Biochemist: An exposed leucine on one strand sits in the middle of this site. The target is a PemK/MazF family toxin from Gryllotalpicola, and the binder is a nanobody.

Target: MGVLAVGEIVAVDFPFTDGSRLKRRPAMVVASMTRGDAVVSYITSQPQPGSVLLPSRFVSTTGGGLPLDSFIRPEKLYTVGPSAVVRRLGEADRRVVHEVLARLRELFTPR

Starting nanobody: DVQLVESGGGLVQPGGSLRLSCAASESIASWYTVAWYRQGPGEQRELVAVITFAGTTAYADSVKGRFTISRDNAKNMVYLLMSNLRPEDTAVYYCNRNGREPWGQGTQVTVSS

Predicted complex (target, then binder):
């Protein structure tokens, strides 16, 4: 797996809360790190306060895309290594990437 | 910071309709999304409806088929048309730029027989 770029939508294997199994979920890369690690924001099917609507048509289809409109939870962040990334699904439209990053900047900026 | 002023709430009987309005102090044309949220007494704020700059909408399951969000970028207005209202729709309704601070005062909707 090559270096992941900010704005890529990837399929990631996340552990269940009990640690016994993995659950495959989409996520958006929000930071690239050395040695192939990345920080990703979780993607869910449920609309929630603070979530960012990601229409499926805003994701490129080069890796199969995203079948349904989804919601990015910018604050639900994970550091993942290359072995946890199953595949690349596509790239998100620049404007949704901008909105997610703006939300993260606000989160990390004290008021 | 942007200011958002909600209006159009009130007391309505079950089955009734209301149209909520939201005036923004700056152009909304470049905003990725605008949304309506609601918060009942003792409850967490929930997303009700959202619309992207390109017109793609999404709704909470509890309001699908009954509520319609729209945006008028030329007038810097966001609307929520609520039909077939139920007592569980009682809440303070807020419009907002994708869950970001700051929040307006909201407008109270009360559905009671």
């Amino acid at each position: 797996m090559g270096v992941l770029a900010v704005g890529e939508i990837v399929a990631v294997d996340f552990p269940f809360t009990d640690g016994s199994r993995l659950k495959r979920r989409p996520a958006m890369v929000v930071a690239s790190m050395t040695r192939g690690d990345a920080v990703v924001s979780y993607i869910t099917s449920q609309p929630q306060p603070g979530s960012v609507l990601l229409p499926s048509r805003f994701v490129s289809t080069t890796g199969g895309g995203l079948p349904l409109d989804s919601f990015i939870r910018p604050e639900k962040l994970y550091t993942v290594g290359p072995s946890a990334v199953v595949r690349r699904l596509g790239e998100a439209d620049r404007r949704v990437v901008h909105e997610v990053l703006a939300r993260l900047r606000e989160l990390f900026t004290p008021r | 910071d942007v200011q958002l002023v909600e209006s159009g709430g009130g007391l309505v009987q079950p089955g009734g309709s209301l149209r909520l309005s939201c005036a923004a102090s700056e152009s909304i044309a470049s905003w990725y999304t605008v949304a309506w949220y609601r918060q009942g007494p003792g409850e967490q704020r929930e997303l009700v409806a959202v619309i992207t700059f390109a017109g793609t909408t999404a709704y909470a399951d509890s309001v699908k088929g009954r509520f319609t969000i729209s945006r008028d970028n030329a007038k810097n207005m966001v609307y929520l048309l609520m039909s077939n209202l139920r007592p569980e729709d009682t809440a303070v309704y807020y419009c907002n730029r994708n869950g970001r601070e700051p929040w307006g005062q909201g407008t109270q909707v009360t559905v009671s027989s």

Structural biologist: That leucine is the target's L53, numbering sequentially along each chain rather than by an antibody scheme. The structures are models, so every effect on binding is a prediction. Each mutant is compared with the parent, the best design so far.

Biochemist: What does E to R at position 101, in CDR3, do?

Structural biologist: It scores level with the parent, which stays. The glutamate only grazes the target's R111. Arginine forms a salt bridge and backbone hydrogen bond with target E106, but the binder's R100 loses its own bridge there, and R111 is now a nearby like charge. The effects may cancel.

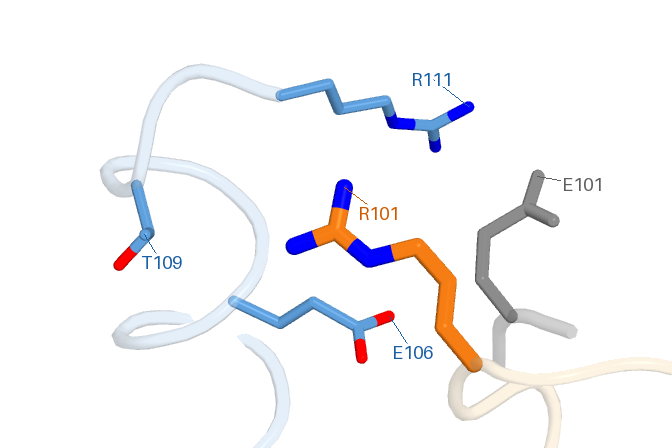
E to R at 101 near target E106 and R111, with the old side chain gray, the new orange and target residues blue. Dashes in these pictures mark polar contacts in a single prediction; some don't hold up in repeat predictions, and the text doesn't count them.

Biochemist: And A to E at 58, in CDR2?

Structural biologist: That scores below the parent and is dropped. Alanine rests against the target's L53 and F71, whereas the mutant has no reliable placement. A charge probably suits that hydrophobic patch poorly.

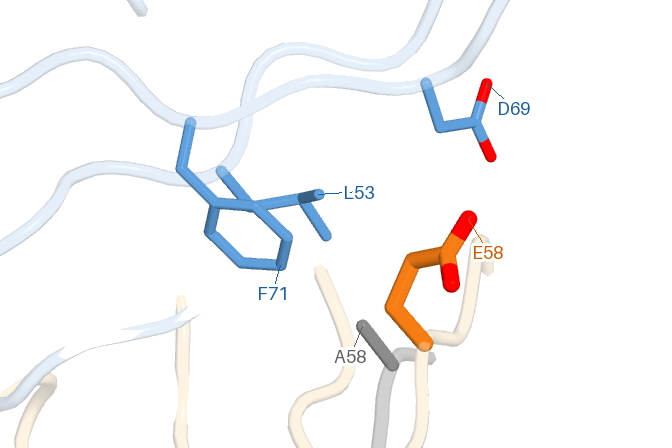
A to E at 58, with target L53, D69 and F71.

Biochemist: What about T to S at 33, in CDR1?

Structural biologist: It scores above the parent and replaces it. Neither residue touches the target consistently, so contacts don't explain the gain.

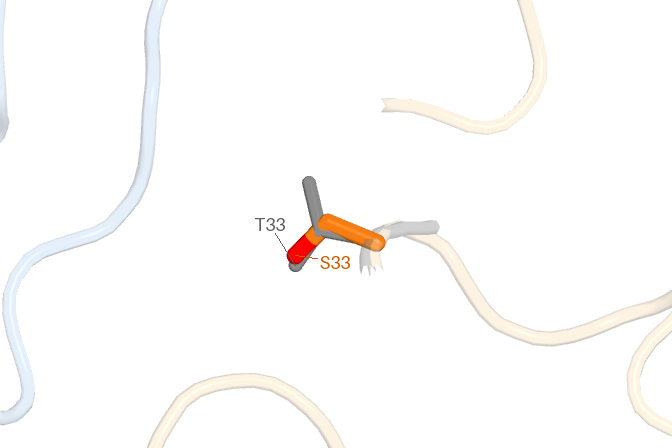
T to S at 33, with no target residue near enough to draw.

Biochemist: How does T to V at 52, in CDR2, fare?

Structural biologist: The two score about the same, so threonine stays. It lies against target L53. Valine, similar in shape but nonpolar, also reaches P55 and F58, without a clear benefit.

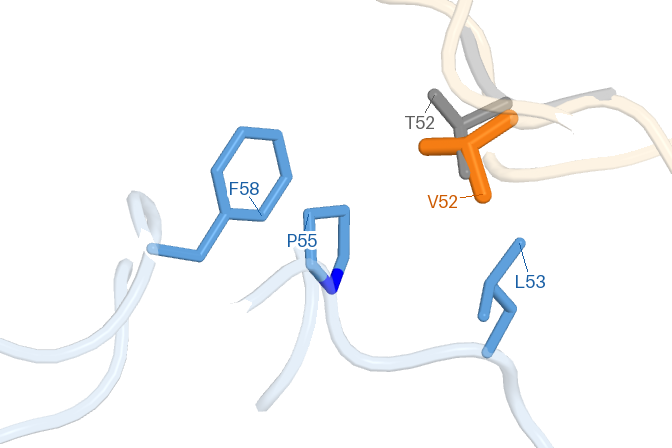
T to V at 52, with target L53, P55 and F58.

Biochemist: And T to Q at 56, in the same loop?

Structural biologist: It scores on a par with the parent and is not kept. Threonine touches the target's L53 and P55 and hydrogen-bonds to R57. Glutamine lies along P55, R57 and F58 without that bond, apparently an even trade.

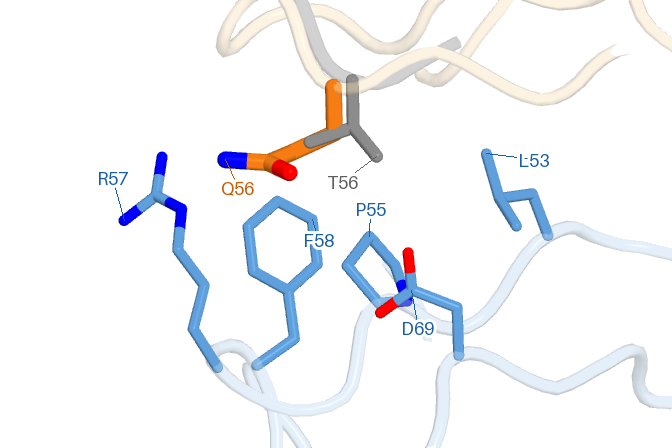
T to Q at 56, with target L53, P55, R57 and F58.

Biochemist: Next door, T to A at 57?

Structural biologist: This mutant scores above the parent and takes over. Both residues only brush target L53. Elsewhere, the binder's T52 gains contact with P55, and its N98 swaps a hydrogen bond to E99 for one to the S51 backbone. The benefit may be indirect.

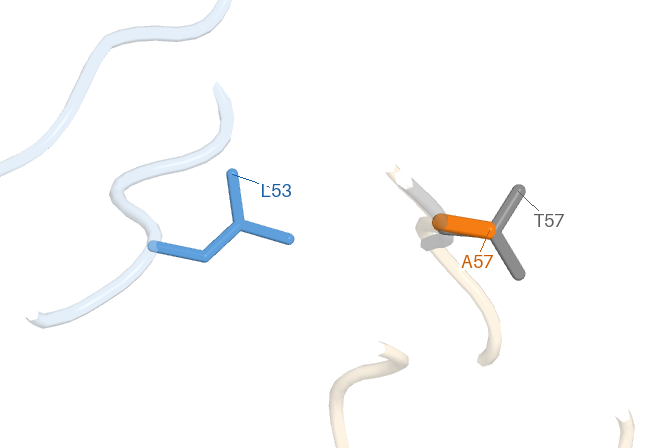
T to A at 57, with target L53.

Biochemist: What happens with Y to V at 32, in CDR1?

Structural biologist: It scores far below the parent and is discarded. Tyrosine nestles among the target's V52, F58, R95, V96 and E99 and hydrogen-bonds to the L53 backbone. With valine, no dependable binding mode emerges, plausibly because it can neither fill that space nor make the bond.

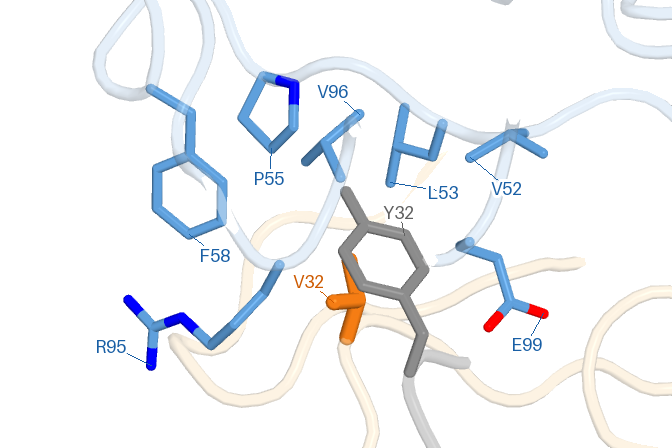
Y to V at 32, with target V52, L53, F58, R95, V96 and E99.

Biochemist: Suppose we combine Y to F at 32, V to I at 50, N to R at 98 and E to D at 101?

Structural biologist: Together they score far below the parent, and none is kept. Phenylalanine retains most of tyrosine's packing but loses target F58 and the L53 hydrogen bond. I50 still touches L53, while D101 has no stable contact. Replacing N98 gives up hydrogen bonds to S51 and R103 for salt bridges to E99 and E106, but puts a positive charge beside R103, and the binder's R100 loses its E99 bridge. No single edit can be blamed.

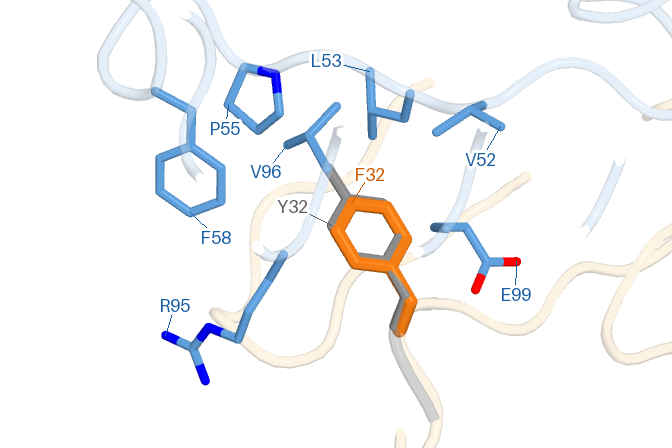
Y to F at 32, with target V52, L53, F58, R95, V96 and E99.

Biochemist: And Y to S at 59, in CDR2?

Structural biologist: The mutant scores much like the parent, so tyrosine remains. Either residue merely skims target P47, suggesting the ring contributes little.

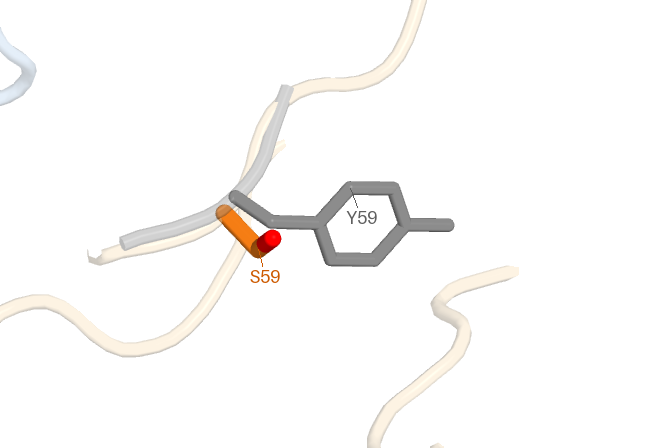
Y to S at 59, with no target residue within drawing range.

Biochemist: How about Y to H at 32, Y to D at 59, N to H at 98 and R to Y at 100?

Structural biologist: That set scores far below the parent and is left behind. Its placement is uncertain, so new contacts can't be read. It replaces the well-packed Y32, the hydrogen-bonding N98 and R100, which bridges to target E99 and E106. Losing Y32 is a plausible cause, but is not isolated here.

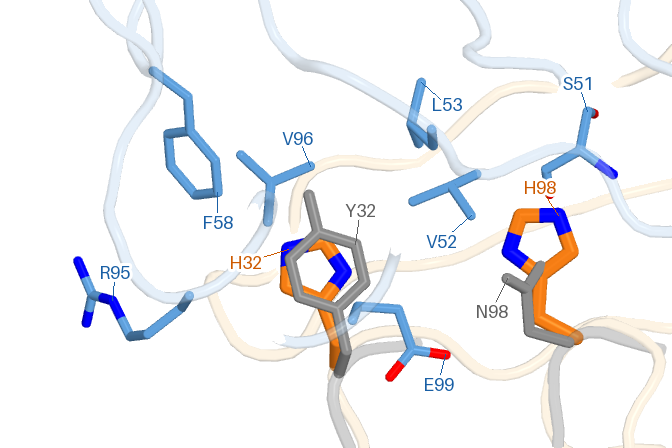
Y to H at 32 and N to H at 98, overlaid on the parent's pose near target S51, L53, F58 and E99.

Biochemist: What does G to F at 99, in CDR3, give?

Structural biologist: A mutant that scores above the parent and succeeds it. Glycine makes no lasting contact, while phenylalanine settles against target P49. The binder's R100 gains packing with E106, though N98 loses its S51 bond. Aromatic rings pair well with proline, which may explain the gain.

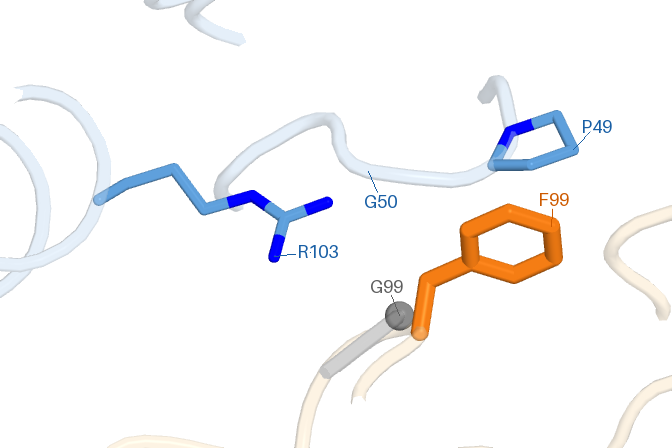
G to F at 99, with target P49, G50 and R103.

Biochemist: And Y to L at 32, T to R at 56, A to P at 57 and F to L at 99?

Structural biologist: The combination scores far below the parent, which stands. No trustworthy pose is found. The rings at 32 and 99 are both gone, arginine replaces the threonine bonded to target R57, and proline could strain CDR2. Any of these might contribute.

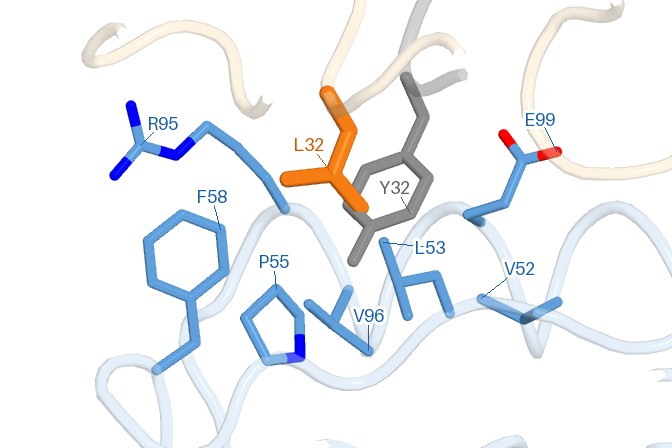
Y to L at 32, with target V52, L53, F58, R95, V96 and E99.

Biochemist: What about A to Q at 57 alone?

Structural biologist: It scores even with the parent, so alanine stays. Glutamine likewise just grazes target L53, while the binder's T56 gains L53 and T52 loses P55. Small size alone therefore seems not to explain alanine's earlier gain.

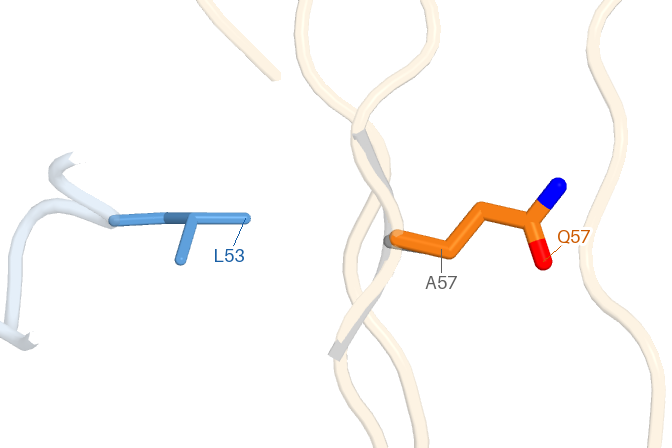
A to Q at 57, with target L53.

Biochemist: Take F to D at 53, A to W at 58, N to Y at 98 and R to N at 100. How do they compare?

Structural biologist: They score far below the parent and are not carried forward. The binder's F53 lies against target F58 and R95, whereas aspartate hardly reaches R95. N100 loses arginine's salt bridge to E106. Y98 keeps a hydrogen bond to E99 and adds packing on R103. Tryptophan adds P47 and D69 to alanine's contacts, but the framework's L47 loses Q48 and P49. The losses seem to outweigh the additions, though the edits can't be separated.

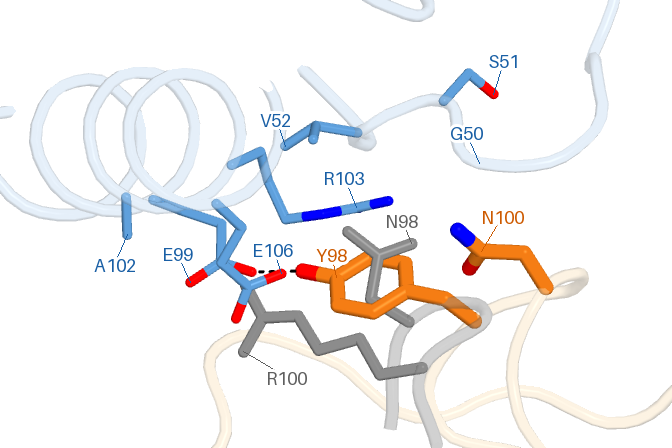
N to Y at 98 and R to N at 100, with target G50, E99, R103 and E106.

Biochemist: And Y to R at 32?

Structural biologist: Arginine scores far below the parent and is rejected. Tyrosine's packing and backbone bond give way to an unresolved pose. Although target E99 is close, a flexible cation probably fits badly among V52, F58 and V96, with R95 alongside.

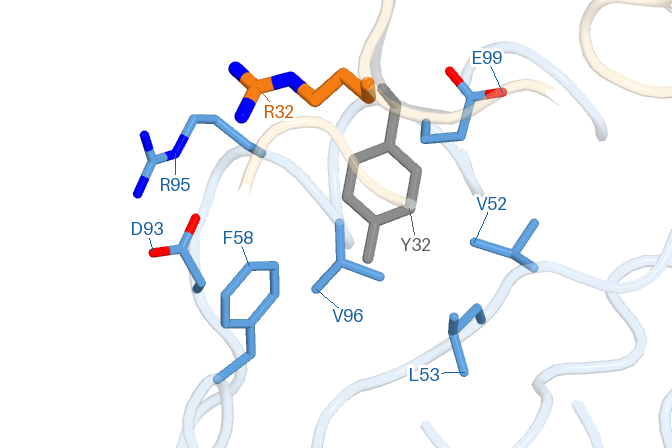
Y to R at 32, overlaid on the parent's pose near target V52, F58, R95, V96 and E99.

Biochemist: What comes of T to V at 52, A to D at 54, R to Y at 100 and E to G at 101?

Structural biologist: This mutant scores above the parent, and all four edits carry forward. Valine adds target F58 to threonine's L53 and P55. Aspartate trades alanine's backbone hydrogen bond with R57 for a salt bridge. Tyrosine gives up the E106 bridge but removes a positive charge beside R103, and lies along R103, E106 and L107. Glycine drops a faint R111 contact. The binder's S33 now hydrogen-bonds to R103, and its F99 reaches G50. Valine alone made no clear difference earlier, and the credit belongs to the group.

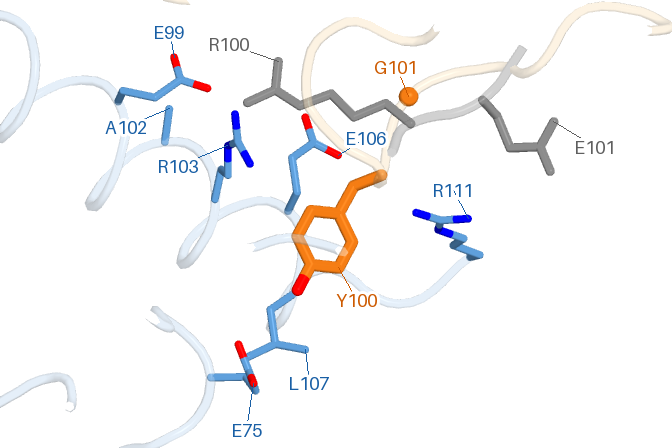
R to Y at 100 and E to G at 101, with target R103, E106, L107 and R111.

Biochemist: And V to F at 52?

Structural biologist: It scores far below the parent, so valine stays. Valine fits against target L53, P55 and F58, while phenylalanine yields no convincing placement. Since threonine also fits, the ring is probably too bulky.

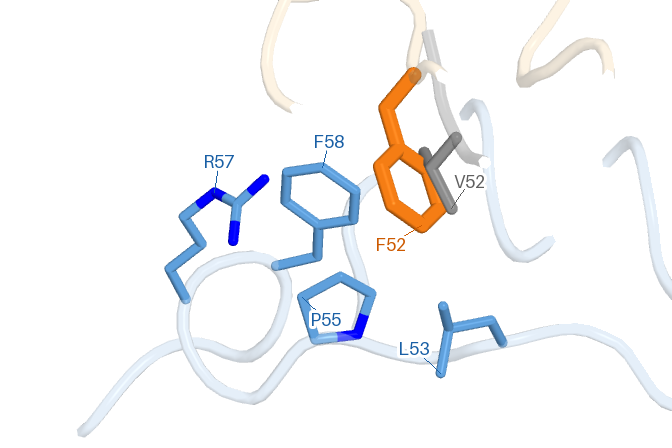
V to F at 52, with target L53, P55, R57 and F58.

Biochemist: Which design is best overall?

Structural biologist: That same parent, with S33, V52, D54, A57, F99, Y100 and G101. It scores far above the start, and its interface is predicted with confidence.

Final nanobody: DVQLVESGGGLVQPGGSLRLSCAASESIASWYSVAWYRQGPGEQRELVAVIVFDGTAAYADSVKGRFTISRDNAKNMVYLLMSNLRPEDTAVYYCNRNFYGPWGQGTQVTVSS

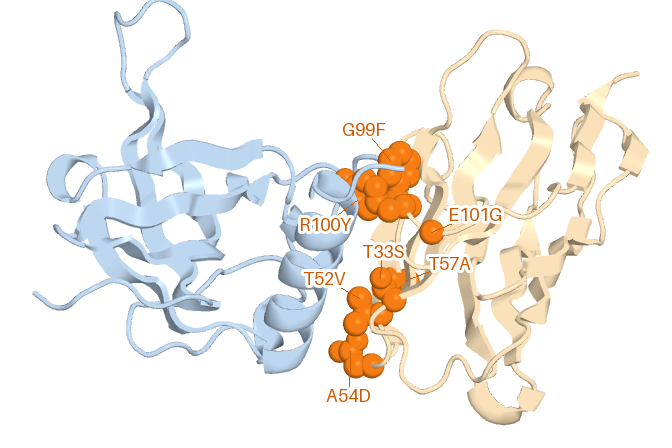
The final complex, with the target pale blue, the binder pale orange and side chains differing from the start as orange spheres.

Biochemist: So what does this target want?

Structural biologist: The predictions favor tyrosine at binder position 32, filling the hollow by target F58 and V96 and bonding to the L53 backbone. Every mutant replacing it scores far below its parent. They favor compact, uncharged residues at binder positions 50, 52 and 58 around target L53, and a ring at 99 against P49. The framework's Y37 and L47 cover the target's P47 to P49 loop. Less certainly, since no edit isolates them, the binder's F53 suits target F58 and R95, D54 suits R57, and Y100 suits the helix bearing R103 and L107. Avoid bulk at 52, glutamate at 58, and giving up the tyrosine at 32.